User: The target is an EscE/YscE/SsaE family type III secretion needle protein co-chaperone from Candidatus Competibacteraceae, and the binder is a nanobody.

Target: MTSPQTAHCFPLEDELQADGQGVLRRLLLEDLSQQAAQIKRVLDGGVAPAEFERVYNLHNAINAAATVVEKVWQRFHPA

Starting binder: DVQLQASGGGSVQAGGSLRLSCVASQNILSMIFLGWYRQVPGSQRERVALIVGGRTDLAGSVEGRFTISRDNAKNSIYLQMNNLKPEDSAVYYCRAASVKAYWGQGTQVTVSS

How does the starting design sit?

Model: It lies against a mostly helical surface. Binder F33 in CDR1 rests on target L12 and L24. In CDR2, L50 meets target L27, V52 meets target L27, L28 and D31, and D57 meets target V23. Binder R55 lies along target L27 and E30, forming a salt bridge to E30 and a hydrogen bond to Q34. Framework R47 pairs with target D19 in a loop, and R95 in CDR3 pairs with target E15.

Numbering is sequential along each chain, not an antibody scheme. Every structure and binding outcome here is computed, with nothing measured.

User: What does V99→Y do to the binder?

Model: Predicted binding is about the same, so the start remains the running best. This CDR3 valine only grazes target P11, and tyrosine merely brushes H8 as well, suggesting an edge position.

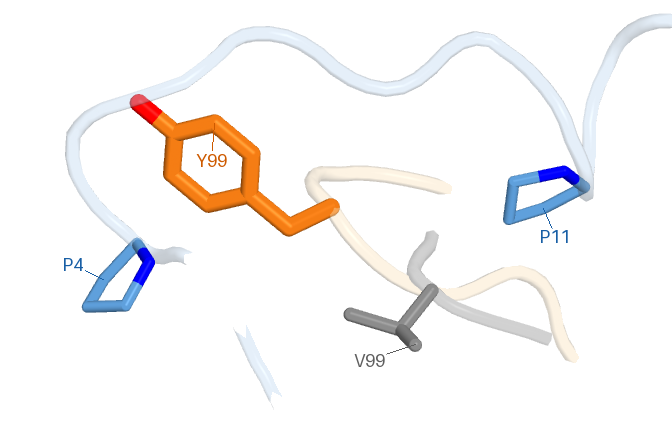
Binder V99→Y near target P4 and P11, with the old side chain gray, the new one orange and target residues blue. Throughout, dashed lines are the polar contacts of just the one model drawn; a bond that most other predictions lack is treated as absent in the text.

User: And F33→G/R55→K/R95→T/S98→R?

Model: This design is predicted to bind far more weakly, with no reliable placement on the target. It removes the ring covering target L12 and L24 and the charge facing target E15, and alters the partner of target E30. Their separate effects are unknown.

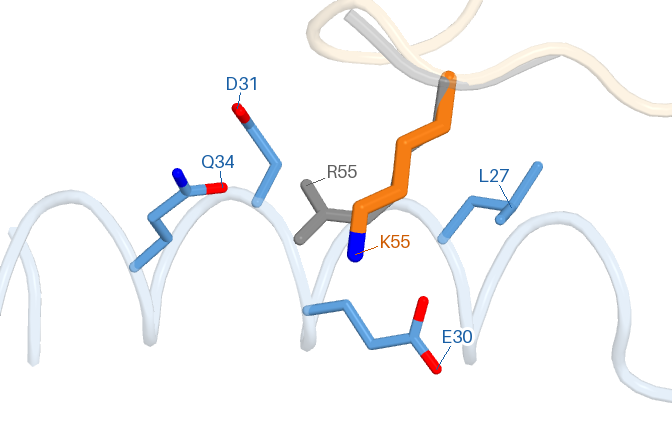
R55→K, overlaid on the earlier pose, with target L27, E30, D31 and Q34.

User: What about F33→Y?

Model: The prediction is essentially unchanged. Tyrosine covers target L12 and L24 as phenylalanine does, so the ring seems to do the work. The running best keeps F33.

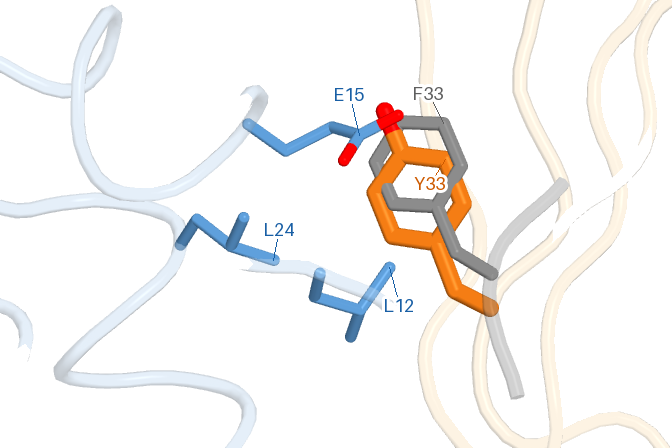
F33→Y with target L12, E15 and L24.

User: V52→F?

Model: It is predicted to bind more weakly. Valine nestles against target L27, L28 and D31, whereas the phenylalanine design has no dependable pose. The ring may be too large for that space.

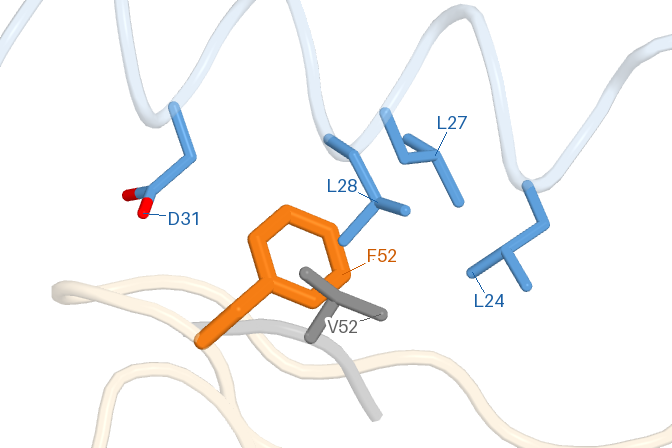
V52→F with target L24, L27, L28 and D31.

User: How does R95→G fare?

Model: The design is predicted to bind far more weakly, and its placement becomes uncertain. Glycine can neither lie against target E15 nor pair with its charge. This lone substitution suggests R95 is an anchor, though added backbone flexibility could also contribute.

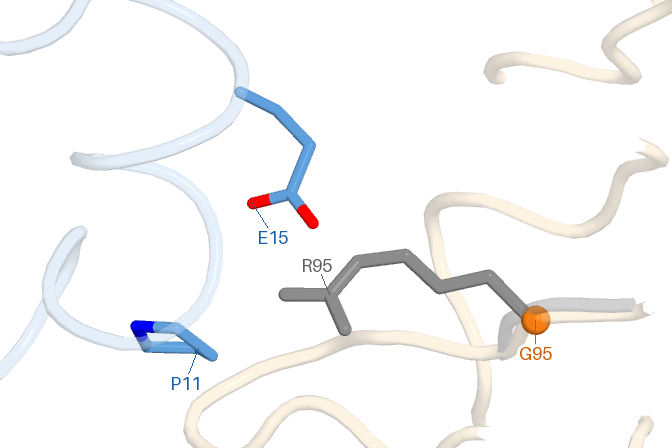
R95→G, overlaid on the earlier pose, with target P11 and E15.

User: What happens with L50→V/V52→L/D57→I/A101→Y?

Model: Together they give a design predicted to bind more weakly, without a trustworthy pose. The CDR2 substitutions reshape the surface facing target V23, L27 and L28, while A101 only skims target P11. Hydrophobic character alone is apparently insufficient.

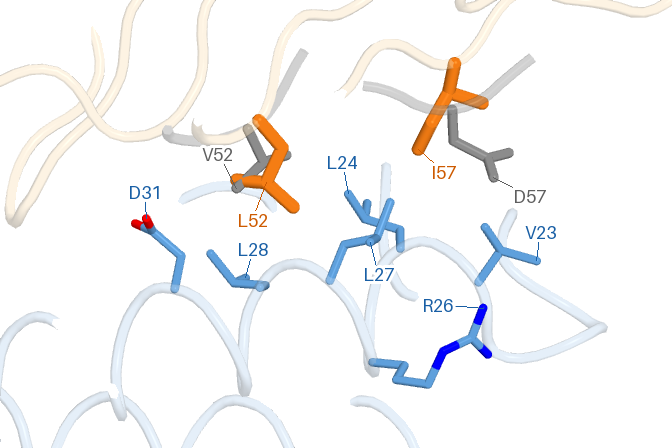
V52→L/D57→I with target V23, L24, R26, L27, L28 and D31.

User: And V52→L/D57→S/R95→M?

Model: This one is predicted to bind more weakly, with no settled pose. Methionine retains a long chain but cannot form a salt bridge with target E15. The changes facing target V23 and L27 could also matter.

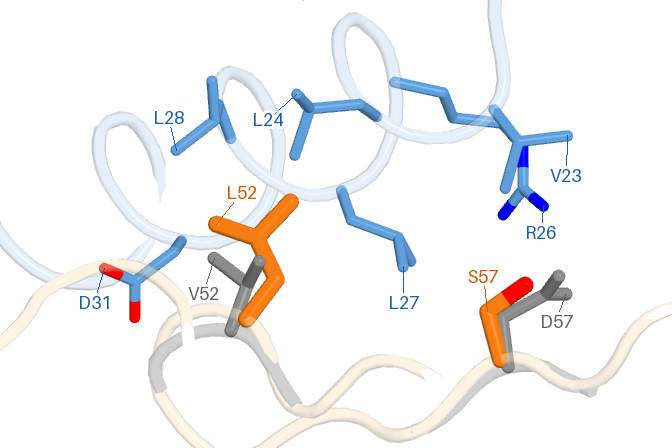
V52→L/D57→S, overlaid on the earlier pose, with target V23, L24, R26, L27, L28 and D31.

User: L50→T/V52→I/R55→G/R95→N?

Model: The design is predicted to bind far more weakly and cannot be placed with confidence. The arginines paired with target E15 and E30 are gone, and polar threonine replaces a leucine facing target L27. No single cause can be picked out.

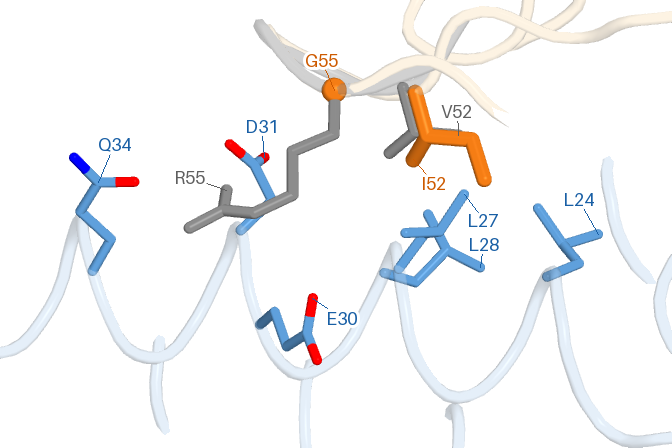
V52→I/R55→G, overlaid on the earlier pose, with target L24, L27, L28, E30, D31 and Q34.

User: What about R55→Y/S98→F/K100→W/A101→Y?

Model: It is predicted to bind more weakly, and the pose is unclear. Tyrosine cannot keep the salt bridge to target E30, and bulky rings replace CDR3 residues that only skim target P11. Crowding there is possible but unproven.

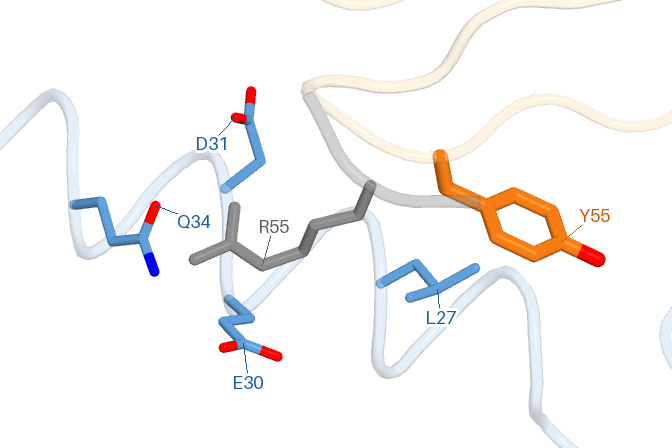
R55→Y with target L27, E30, D31 and Q34.

User: And R55→A/A97→L/V99→D?

Model: This design is predicted to bind more tightly and becomes the running best. Binder A97 hardly reaches target L12, but leucine presses against P11, L12 and E15, plausibly burying more nonpolar surface. Binder A55 still touches target E30 but gives up arginine's salt bridge and its contacts with L27 and Q34. Binder D99 stays marginal.

Elsewhere, binder D57 gains a salt bridge to target R26 and contact with L27. Binder F33 leaves target L12, and R95 keeps only its charge pairing with target E15. The gain belongs to the whole set.

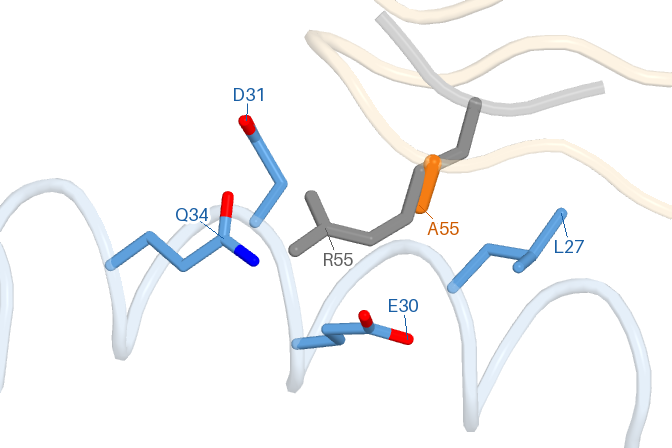
R55→A with target L27, E30, D31 and Q34.

User: From there, what does G53→S/L97→W/S98→P do?

Model: The result is predicted to bind far more weakly, with no reliable pose. Tryptophan may overfill leucine's place at target P11, L12 and E15. Proline could also distort CDR3, and serine adds a side chain beside target D31.

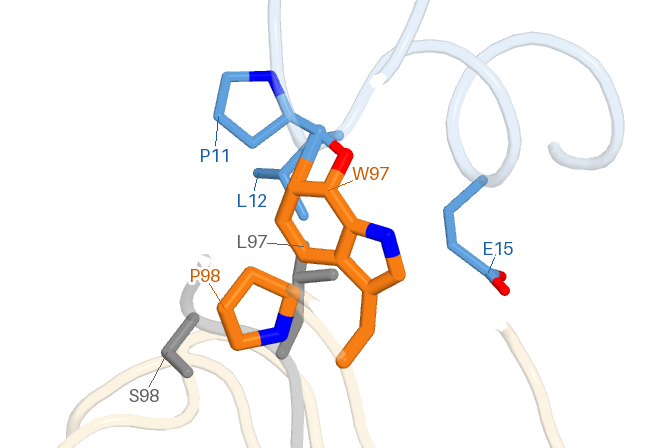
L97→W/S98→P with target P11, L12 and E15.

User: V52→P/D57→K/L97→Y/S98→G?

Model: This too is predicted to bind far more weakly, and no convincing pose emerges. Lysine puts a positive charge where aspartate pairs with target R26, while the hydrophobic contacts at binder positions 52 and 97 are both altered. Any of these could contribute.

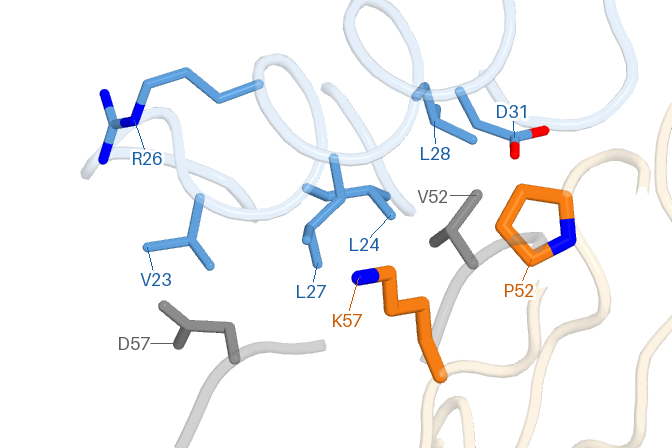
V52→P/D57→K with target V23, L24, R26, L27, L28 and D31.

User: What about K100→R?

Model: Predicted binding holds steady, and the running best keeps K100. Both side chains are positive and only brush target P11.

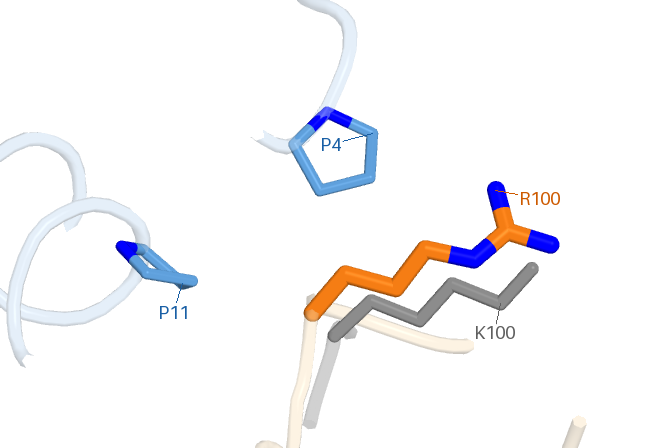
K100→R near target P4 and P11.

User: And L50→I/V52→Q/S98→N?

Model: The design is predicted to bind far more weakly, with an uncertain placement. In the running best, binder L50 covers target L24 and L27, and V52 meets target L27 and L28. Different branching and a polar amide may suit these leucines poorly, though neither is tested alone.

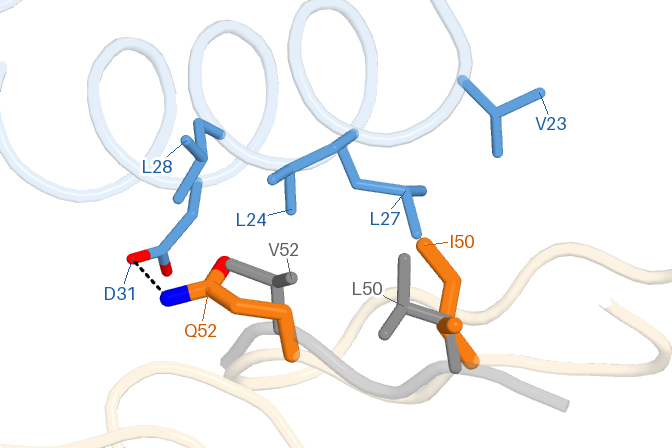
L50→I/V52→Q with target V23, L24, L27, L28 and D31.

User: How does V52→H/A55→I/R95→H/L97→M fare?

Model: It is predicted to bind far more weakly and lacks a dependable pose. Histidine is shorter than arginine and mostly neutral, making it a doubtful partner for target E15. The contacts with target L12, L28 and E30 are altered too.

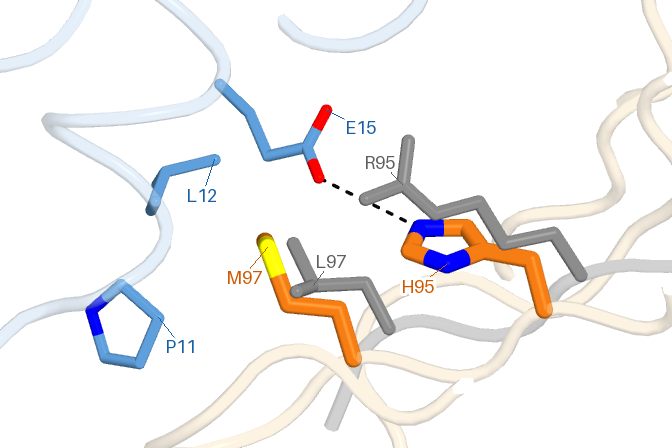
R95→H/L97→M with target P11, L12 and E15.

User: L50→I/D57→Y/L97→H?

Model: This combination is predicted to bind far more weakly, again without a clear pose. It removes the charge pairing with target R26, offers a polar ring to target P11 and L12, and reshapes the contact with target L24 and L27. These effects cannot be separated.

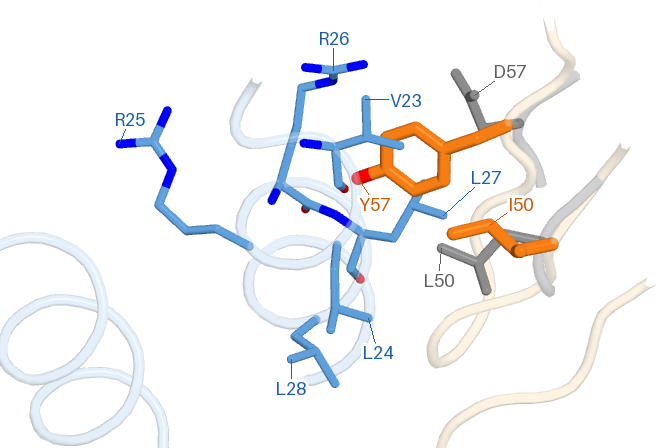
L50→I/D57→Y, overlaid on the earlier pose, with target V23, L24, R25, R26, L27 and L28.

User: What happens with G54→S/A55→N/D57→G/L58→Y?

Model: The design is predicted to bind more tightly and takes over as the running best. Binder N55 hydrogen-bonds to target Q34, where A55 only rests on E30. Binder S54 grazes target D31 and Q34, and Y58 comes within reach of target V23. Binder G57 only skims target V23, R26 and L27, so the salt bridge to R26 appears dispensable here.

Elsewhere, binder Y37 gains a hydrogen bond to target E15, while L97 loses its contact there. The new hydrogen bonds may help, but no substitution is isolated.

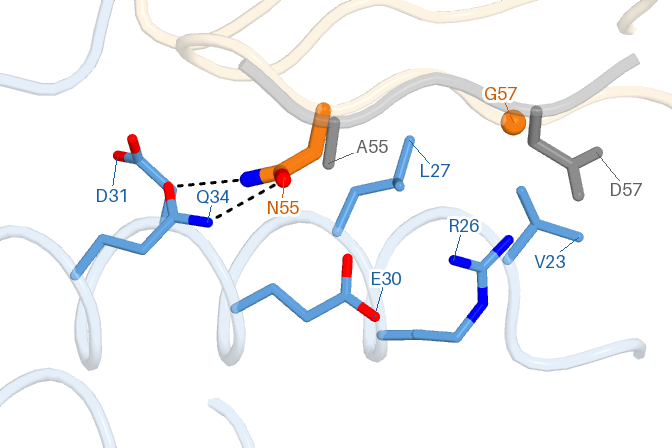
A55→N/D57→G with target V23, R26, L27, E30, D31 and Q34.

User: And G53→A/N55→D/G57→T?

Model: It is predicted to bind far more weakly, with no reliable placement. Aspartate replaces the amide bonded to target Q34 and may be repelled by target E30 and D31. Losing the glycines could also strain CDR2.

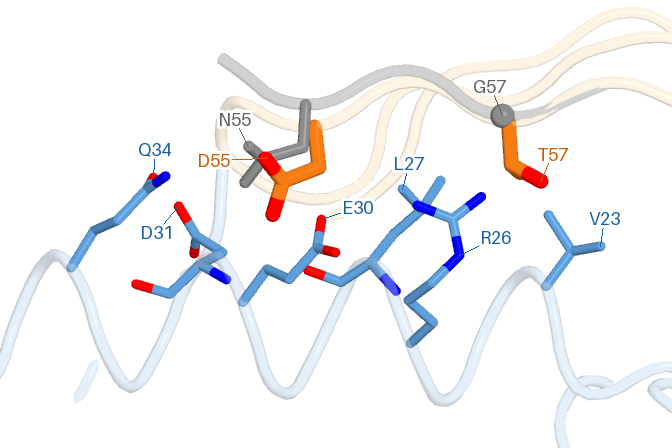
N55→D/G57→T, overlaid on the earlier pose, with target V23, R26, L27, E30, D31 and Q34.

User: What about L34→M?

Model: This design is predicted to bind more tightly and becomes the running best. Neither side chain at this CDR1 position makes steady contact with the target. Binder L97 regains contact with target E15, and Y37 loses its hydrogen bond there. A shift in the nanobody's internal packing is possible, but the contacts do not explain the gain.

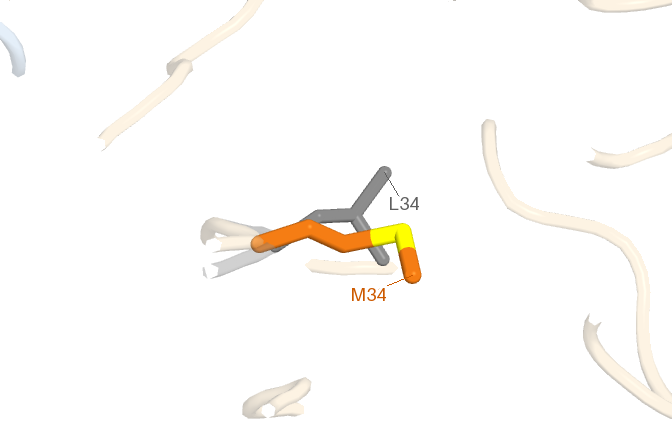
L34→M, with no target residue close enough to be drawn.

User: Which design is best overall?

Model: The one carrying L34→M/G54→S/R55→N/D57→G/L58→Y/A97→L/V99→D. It has a confidently modelled interface and is predicted to bind far more tightly than the start.

Final binder: DVQLQASGGGSVQAGGSLRLSCVASQNILSMIFMGWYRQVPGSQRERVALIVGSNTGYAGSVEGRFTISRDNAKNSIYLQMNNLKPEDSAVYYCRALSDKAYWGQGTQVTVSS

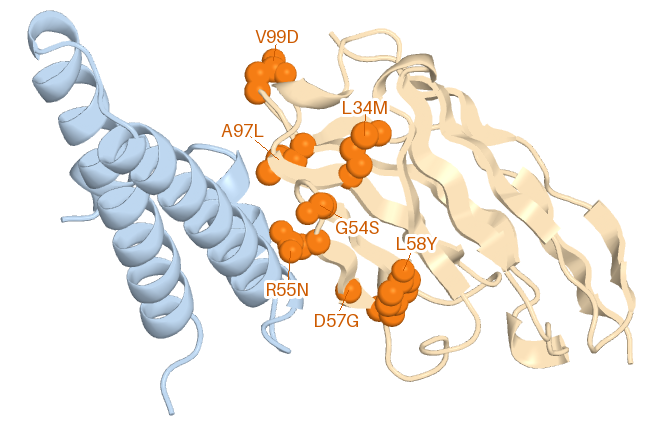
The final complex, with the target pale blue, the binder pale orange and side chains that differ from the start as orange spheres.

User: What does this target want from a binder?

Model: The predictions favor well-fitted hydrophobic contacts flanked by polar partners. Binder L50 and V52 cover target L24, L27 and L28, an aromatic ring at binder position 33 meets target L24 and E15, and binder L97 covers target P11, L12 and E15. Binder R95 pairs with target E15, and every design replacing it is predicted to bind more weakly. Binder R47 pairs with target D19, though it is never varied.

At binder position 55, neutral asparagine suits target E30 and Q34 without needing a salt bridge. Methionine is favored at binder position 34, apparently indirectly, while positions 99 and 100 tolerate the single substitutions tried.

The predictions argue most directly against removing R95 or putting a bulky ring at binder position 52. Less certainly, since the evidence comes from combined substitutions, they disfavor shorter or differently branched residues at binder position 50, rings at 97 and a negative charge at 55.